# Tuning a nanobody against a Campylobacterales translational repressor

The target is the cytotoxic translational repressor of a toxin-antitoxin stability system from Campylobacterales.

Target sequence: MYSIETLEEVEDDLLLLPKEVLVEALAYFDKYKTNPFQYSQPLENKGGRDLRGCRKTYIANATYRIILQVEKGVAKIVSIICVGERNNMDAYNTAHARLNLQK

Starting nanobody, numbered sequentially: QVQLVESGGRLVQTGGSLRLSCAASGDIFSILVEGWFRQAPGKEREFVAAIFQEDGEEYYADSVAGRFTISRDNAKNTVALQMNSLKPEDTAIYYCAAFALSISRRFHTYWGQGTQVTVSS

Folding the sequences together gives this model.
Amino acid sequence: MYSIETLEEVEDDLLLLPKEVLVEALAYFDKYKTNPFQYSQPLENKGGRDLRGCRKTYIANATYRIILQVEKGVAKIVSIICVGERNNMDAYNTAHARLNLQK
Amino acid sequence: QVQLVESGGRLVQTGGSLRLSCAASGDIFSILVEGWFRQAPGKEREFVAAIFQEDGEEYYADSVAGRFTISRDNAKNTVALQMNSLKPEDTAIYYCAAFALSISRRFHTYWGQGTQVTVSS
């Protein structure tokens, strides 16, 4: 099973969601514990950013999305990178910025 | 180590009412959402109702809106689901759930063992 963690910024992401979207997002976080690959799809190749391992899940009739990163190896970890409206978020730019700030 | 224990499931007639209860014990910190899910035979578990810790707002699946009411008793640390106007389609195992995000940003889910609700024609 995978452990599910979030970046610091995700707490604010969740607080901004409509309640129905929040429930759906949390239900997907639970599903990722058993199979993150079944419930997400890879981010498509856009530009030259190194975002290998990043995946997305569309929710709320594809109006919102979850961006996640799956770490393999010794520990099985899903890191939730961001959650937000599809139209207000560039997945590559947001994921790249947040992951770089962790360094 | 949160434990959730459901009670109250039984056989009822179509049009009847039933109240489910969920008692929570253990260290329940950082809960975002508490709620009820249900699973009919051969189907995936589906959302029924939720209550949000931040503001006490309630949210319901369309299939139960207007018939079911979720409530929380903070003094007793319990969550209840009042089910009215029951239909055969409401037949399922009902699970109490809690979703938490700890201060260390680890996401935890807690599930009860389930209580059977059967609605006869």
């Amino acid at each position: 099973m995978y452990s599910i963690e979030t970046l610091e910024e995700v707490e604010d992401d969740l607080l901004l969601l409509p309640k129905e979207v929040l429930v759906e997002a949390l239900a997907y976080f639970d599903k990722y514990k058993t199979n993150p690959f079944q419930y997400s799809q890879p981010l498509e190749n856009k530009g030259g950013r190194d975002l290998r391992g990043c995946r997305k899940t569309y929710i709320a009739n594809a109006t919102y999305r979850i961006i996640l990163q799956v770490e393999k190896g010794v520990a099985k970890i899903v890191s939730i990178i961001c959650v937000g409206e599809r139209n207000n978020m560039d997945a590559y730019n947001t994921a790249h910025a947040r992951l770089n700030l962790q360094k | 180590q949160v434990q959730l224990v459901e009670s109250g499931g039984r056989l009822v007639q179509t049009g009847g009412s039933l109240r489910l209860s969920c008692a929570a014990s253990g260290d329940i910190f950082s809960i975002l959402v508490e709620g009820w899910f249900r699973q009919a035979p051969g189907k995936e578990r589906e959302f029924v109702a939720a209550i949000f810790q931040e503001d006490g707002e309630e949210y319901y699946a369309d299939s139960v809106a207007g018939r079911f009411t979720i409530s929380r008793d903070n003094a007793k640390n319990t969550v209840a689901l009042q089910m009215n106007s029951l239909k055969p389609e409401d037949t399922a195992i009902y699970y109490c759930a809690a979703f938490a995000l700890s201060i260390s940003r680890r996401f935890h889910t807690y599930w009860g063992q389930g209580t059977q609700v059967t609605v006869s024609s």

All structures and binding effects here are predicted by computer, not measured.

## 1. What do E57D and L101Y do?

Prediction: Binding weakens sharply. In CDR2, Asp57 turns a packing contact with target Lys19 into a salt bridge, but binder Glu54 loses its own bridge to that lysine. In CDR3, the larger Tyr101 keeps target Glu11 and reaches Thr6, while binder Thr109 loses its hydrogen bond to target Lys33. The starting design remains the parent.

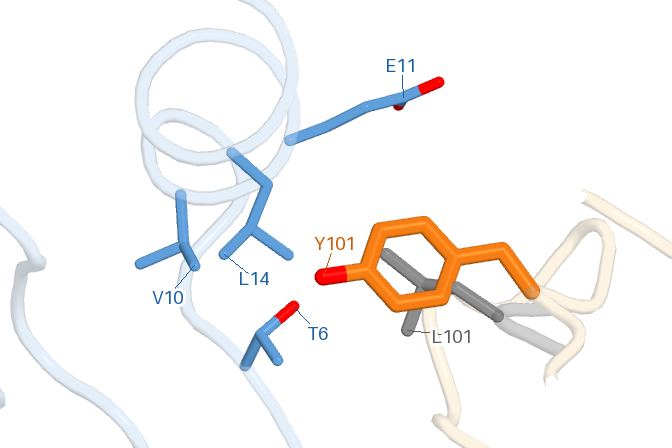
L101Y near target Thr6, Glu11 and Leu14, with the old side chain gray, the new one orange and target residues blue. Throughout, dashed lines are the polar contacts of just the one model drawn; the text counts only contacts that most of the models share.

## 2. How do L32T and Y59N fare?

Prediction: The variant is far inferior by the score. Leu32 in CDR1 rests against target Leu26, a hydrophobic contact that the shorter, more polar threonine fails to hold. Asn59 in CDR2 keeps target Glu20 and adds Val23, but the binder's Glu54 salt bridge disappears.

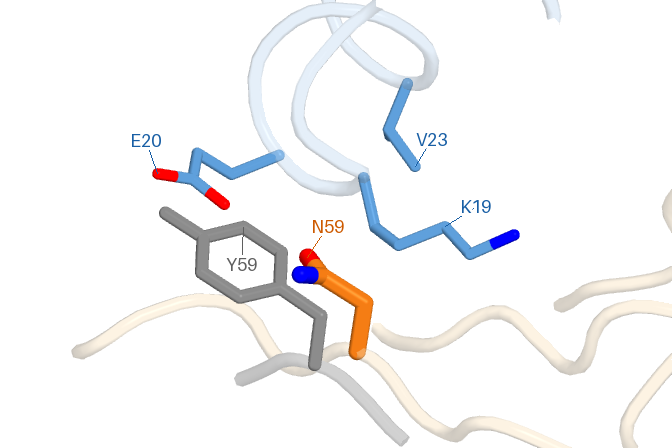
Y59N beside target Lys19, Glu20 and Val23.

## 3. What about L101R with S102H?

Prediction: These CDR3 mutations greatly weaken binding. The parent's Leu101 touches target Glu11, and its Ser102 has no stable partner. Arginine might seem a natural match for glutamate, but the variant cannot be placed reliably, so contacts offer no explanation.

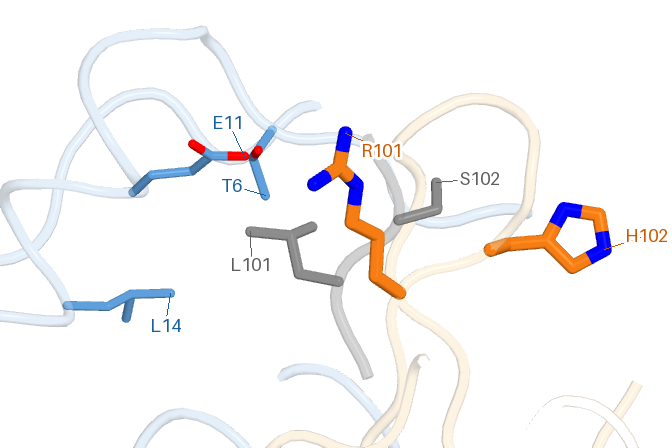
L101R and S102H overlaid on the parent's pose, near target Thr6, Glu11 and Leu14.

## 4. What follows from D55P and F107L?

Prediction: Binding is much weaker, with no trustworthy pose. Proline removes the CDR2 salt bridge from Asp55 to target Lys19. In CDR3, Phe107 sits against target Ile4, Leu26, Phe29 and Asp30, a space leucine may fill less well. Either change could be responsible.

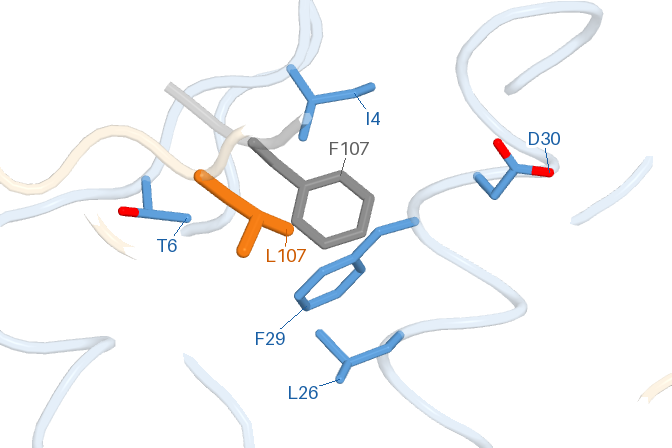
F107L among target Ile4, Leu26, Phe29 and Asp30.

## 5. What happens with E34M and F52D?

Prediction: By the score, this pair is far inferior, and its placement is uncertain. Glu34 in CDR1 has no consistent target contact, whereas Phe52 in CDR2 covers target Lys19, Leu22 and Val23. Putting a charge on that largely hydrophobic patch is the likelier problem.

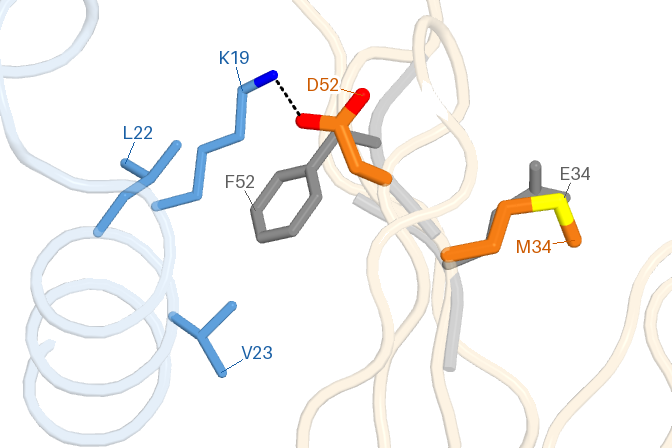
F52D and E34M with target Lys19, Leu22 and Val23.

## 6. How do E57F and R106F compare with the parent?

Prediction: They weaken binding. Phe57 still touches target Lys19, and Phe106 in CDR3 still touches target Glu5, but without arginine's salt bridge. Binder Glu54 also loses its bridge to target Lys19. Aromatic rings may simply be a poor match for these charged neighbors.

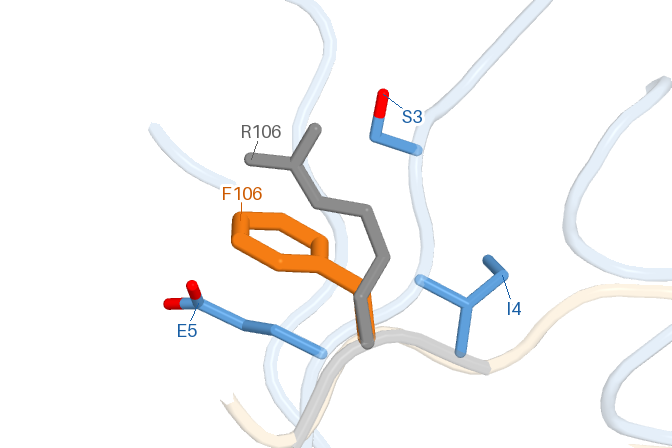
R106F beside target Ser3, Ile4 and Glu5.

## 7. What comes of V33M and E58T?

Prediction: Binding strengthens, and this variant becomes the parent. In CDR1, Val33 reaches only target Leu26, while the longer, flexible methionine spans both Val23 and Leu26. Binder Glu54 also gains contact with target Leu15. CDR2 position 58 has no lasting contact either way, so fuller hydrophobic packing is the plausible cause, though neither mutation is tested alone.

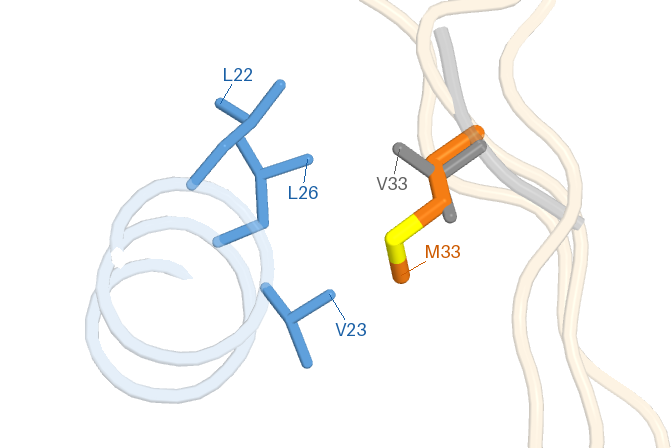
V33M with target Leu22, Val23 and Leu26.

## 8. What is the effect of F52E and Y59K?

Prediction: The variant is far inferior by the score and has no dependable pose. The new CDR2 charges look complementary to target Lys19 and Glu20. However, they replace rings that both touch target Val23, with Phe52 also covering Leu22. As with F52D, losing hydrophobic cover probably outweighs any charge pairing.

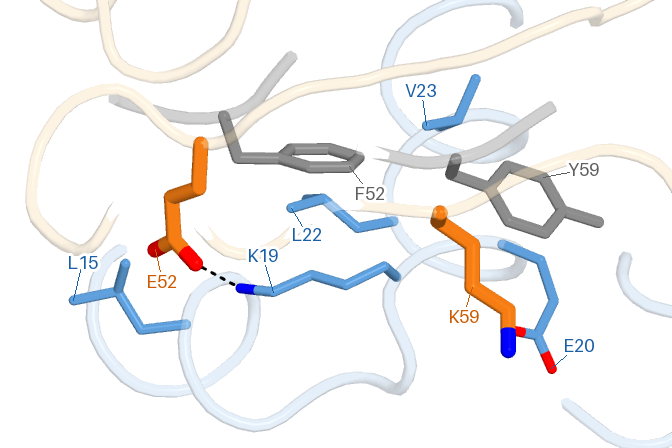
F52E and Y59K near target Lys19, Glu20, Leu22 and Val23.

## 9. Where do E54S and R106S lead?

Prediction: Binding is essentially unchanged, and the parent stays. Ser54 only grazes target Lys19, giving up the salt bridge and the Leu15 contact. Ser106 merely brushes target Ile4 and Glu5, also without a bridge. These ion pairs appear dispensable, perhaps because water competes for them, although the mutations could offset each other.

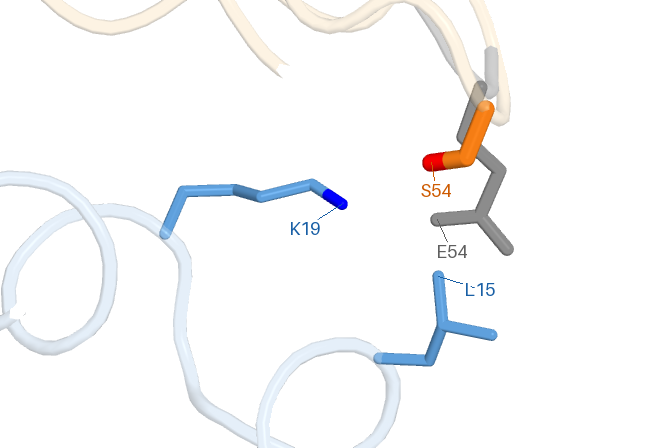
E54S near target Leu15 and Lys19.

## 10. What do L32M and F99Y bring?

Prediction: They weaken binding considerably. Met32 leaves target Leu26 and hardly reaches Leu15 and Leu22, while Tyr99 in CDR3 keeps the phenylalanine's contact with target Leu26. The nanobody repositions: its Glu54 and Glu57 release target Lys19, and its framework residues Phe37 and Glu44 meet target Ala27 and Tyr39, respectively. Even conservative changes around target Leu26 seem able to disturb the fit.

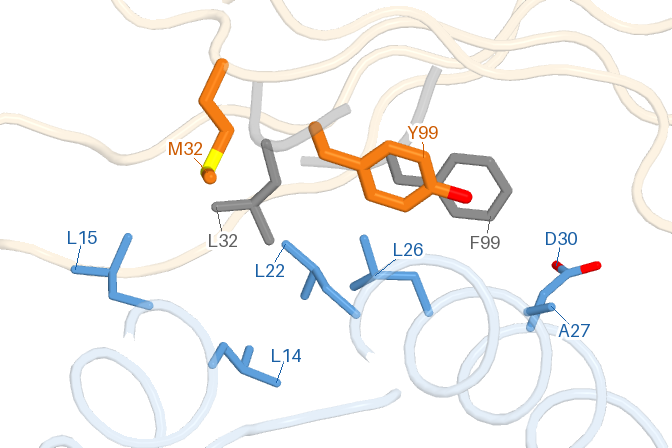
F99Y and L32M around target Leu15, Leu22 and Leu26.

## 11. How does Y59I with F107P turn out?

Prediction: Binding is far weaker. Ile59 keeps target Glu20 but trades Val23 for Lys19. Proline lacks a backbone NH, and Pro107 loses the main-chain hydrogen bond to target Ile4, moving to Thr6, Glu11 and Leu14. The nanobody settles differently, with its Leu32 and Met33 off target Leu26, suggesting that Phe107 anchors the original arrangement.

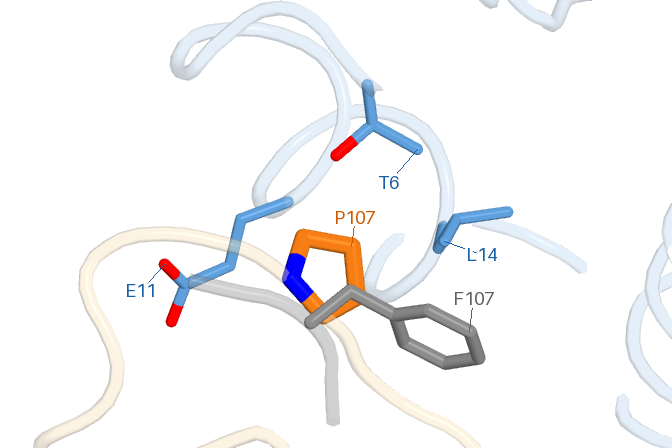
F107P with the old binder overlaid on the new pose, near target Thr6, Glu11 and Leu14.

## 12. What changes with M33I and D55Y?

Prediction: The result is greatly inferior by the score. The branched Ile33 touches target Leu22 instead of Val23 and Leu26, and binder Leu32 leaves that Leu26 too. Tyr55 finds no stable partner, and the salt bridges from binder positions 54 and 55 to target Lys19 vanish. Both hydrophobic and charged losses may contribute.

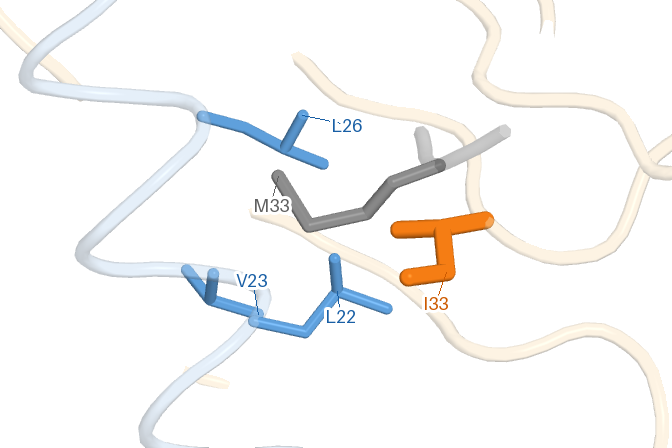
M33I with target Leu22, Val23 and Leu26.

## 13. What do L32Y and Y59S do together?

Prediction: Binding weakens. Tyr32 keeps target Leu26 and adds Leu22, but the small Ser59 only skims target Lys19, Glu20 and Val23. Binder Glu54 loses its contacts, and framework Trp111 loses a hydrogen bond to target Asp30. The extra packing from Tyr32 apparently cannot compensate.

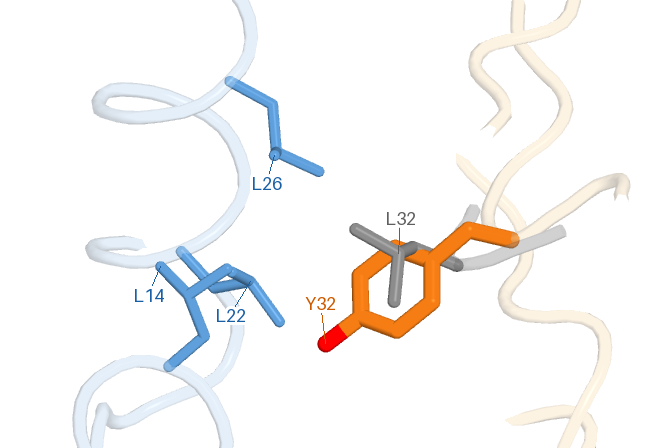
L32Y near target Leu14, Leu22 and Leu26.

## 14. How do A50Y and R105S perform?

Prediction: They weaken binding substantially. In CDR2, tyrosine presses against target Val23, which alanine scarcely reaches, but binder Phe47 and Tyr59 lose that valine, suggesting crowding. In CDR3, Ser105 preserves the backbone hydrogen bond to target Thr6 but drops arginine's contact with Glu8.

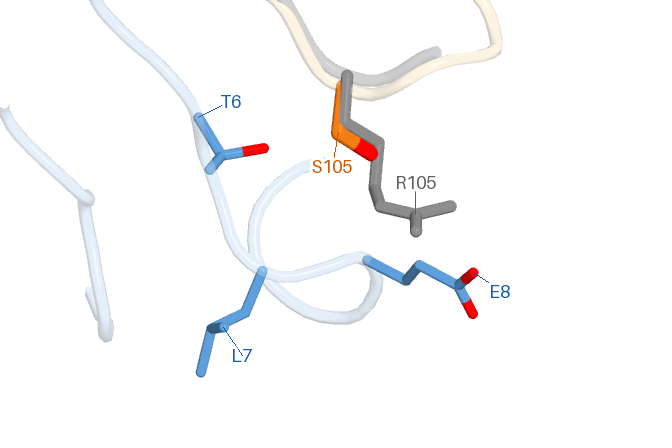
R105S beside target Thr6, Leu7 and Glu8.

## 15. What results from M33V and E54R?

Prediction: This variant is inferior by the score. Restoring Val33 gives up target Val23, and binder Leu32 slips off target Leu26. Arg54 still touches target Leu15 but replaces a salt bridge with a like charge near Lys19. Since E54S is tolerated in variant 9, lost packing or repulsion seems a likelier cause than the missing bridge.

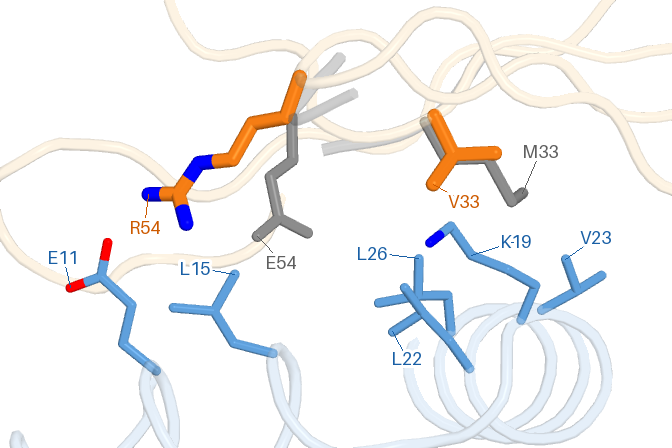
E54R and M33V near target Leu15, Lys19, Val23 and Leu26.

## 16. What happens with L32F and F107Y?

Prediction: Binding is weaker than the parent's. Phe32 retains target Leu26. Tyr107 keeps target Leu26 and Phe29, but its backbone hydrogen bond moves from Ile4 to Thr6. The nanobody reorients, pulling its Glu54 and Glu57 from target Lys19. The added hydroxyl may not suit this hydrophobic spot, though the bulkier Phe32 could also be responsible.

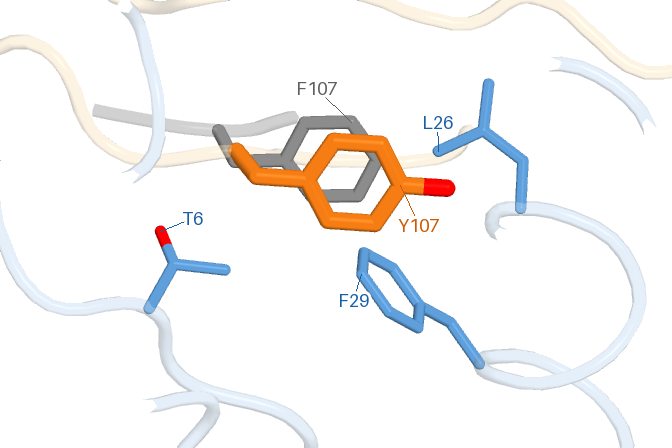
F107Y with the old binder overlaid on the new pose, near target Thr6, Leu26 and Phe29.

## 17. What do R106T and T109S do?

Prediction: These CDR3 mutations strengthen binding and are kept. Thr106 gives up the salt bridge to target Glu5 and only lightly meets Ser3, Ile4 and Glu5. Ser109 preserves threonine's hydrogen bonds to target Asp30 and Lys33, and binder Phe107 regains contact with that Asp30. Smaller side chains may let the loop settle, but the contacts do not clearly explain the gain.

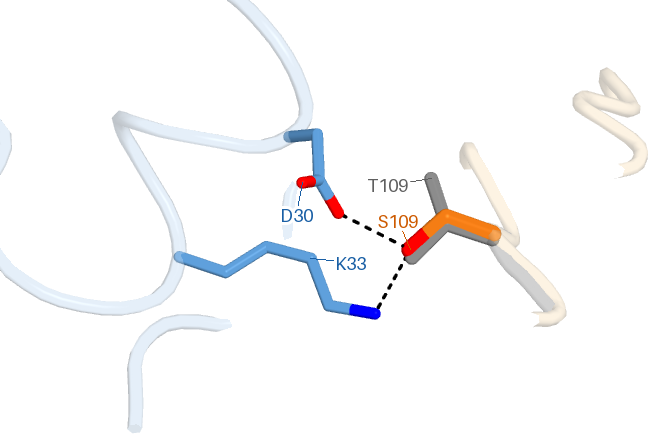
T109S with target Asp30 and Lys33.

## What does this target want from a binder?

The best design carries V33M, E58T, R106T and T109S. It is far superior to the start by the score, and its interface is confidently modelled.

Final sequence: QVQLVESGGRLVQTGGSLRLSCAASGDIFSILMEGWFRQAPGKEREFVAAIFQEDGETYYADSVAGRFTISRDNAKNTVALQMNSLKPEDTAIYYCAAFALSISRTFHSYWGQGTQVTVSS

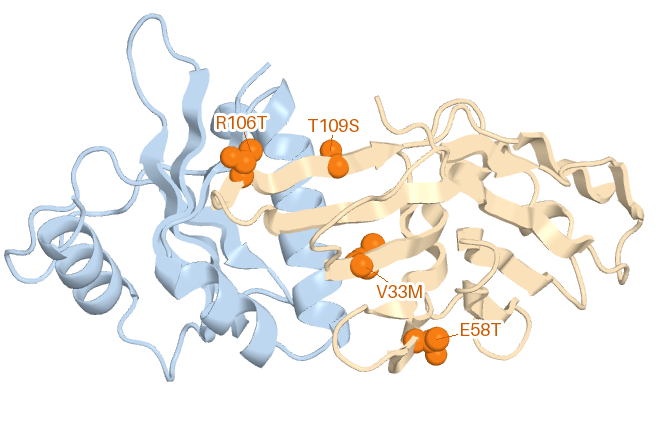
The final complex, with the target pale blue, the binder pale orange and side chains that differ from the start as orange spheres.

Because mutations come in pairs, single-position preferences are inferences. The predictions favor hydrophobic cover over the target helix bearing Leu22, Val23 and Leu26, supplied by binder Leu32, Met33, Phe47, Phe52 and Phe99. Methionine's reach appears useful at position 33, while a small Ala50 leaves its neighbors room.

In CDR3, they favor Phe107 against target Ile4, Leu26 and Phe29, with backbone hydrogen bonds from binder positions 105 and 107 to the target strand at Thr6 and Ile4. Binder Leu101 rests on target Glu11, and position 106 can be small and polar. A small hydroxyl side chain at 109 suits target Asp30 and Lys33, with binder Trp111 also bonding to that aspartate.

In CDR2, the favored design keeps acidic residues around target Lys19 and Tyr59 against target Glu20, although the binder's Glu54 salt bridge looks optional.

The predictions argue against charge at binder position 52, bulk at 50, and replacing Leu32, Asp55, Tyr59 or Phe107 with the alternatives tried. Above all, they disfavor giving up hydrophobic packing for the prospect of a salt bridge.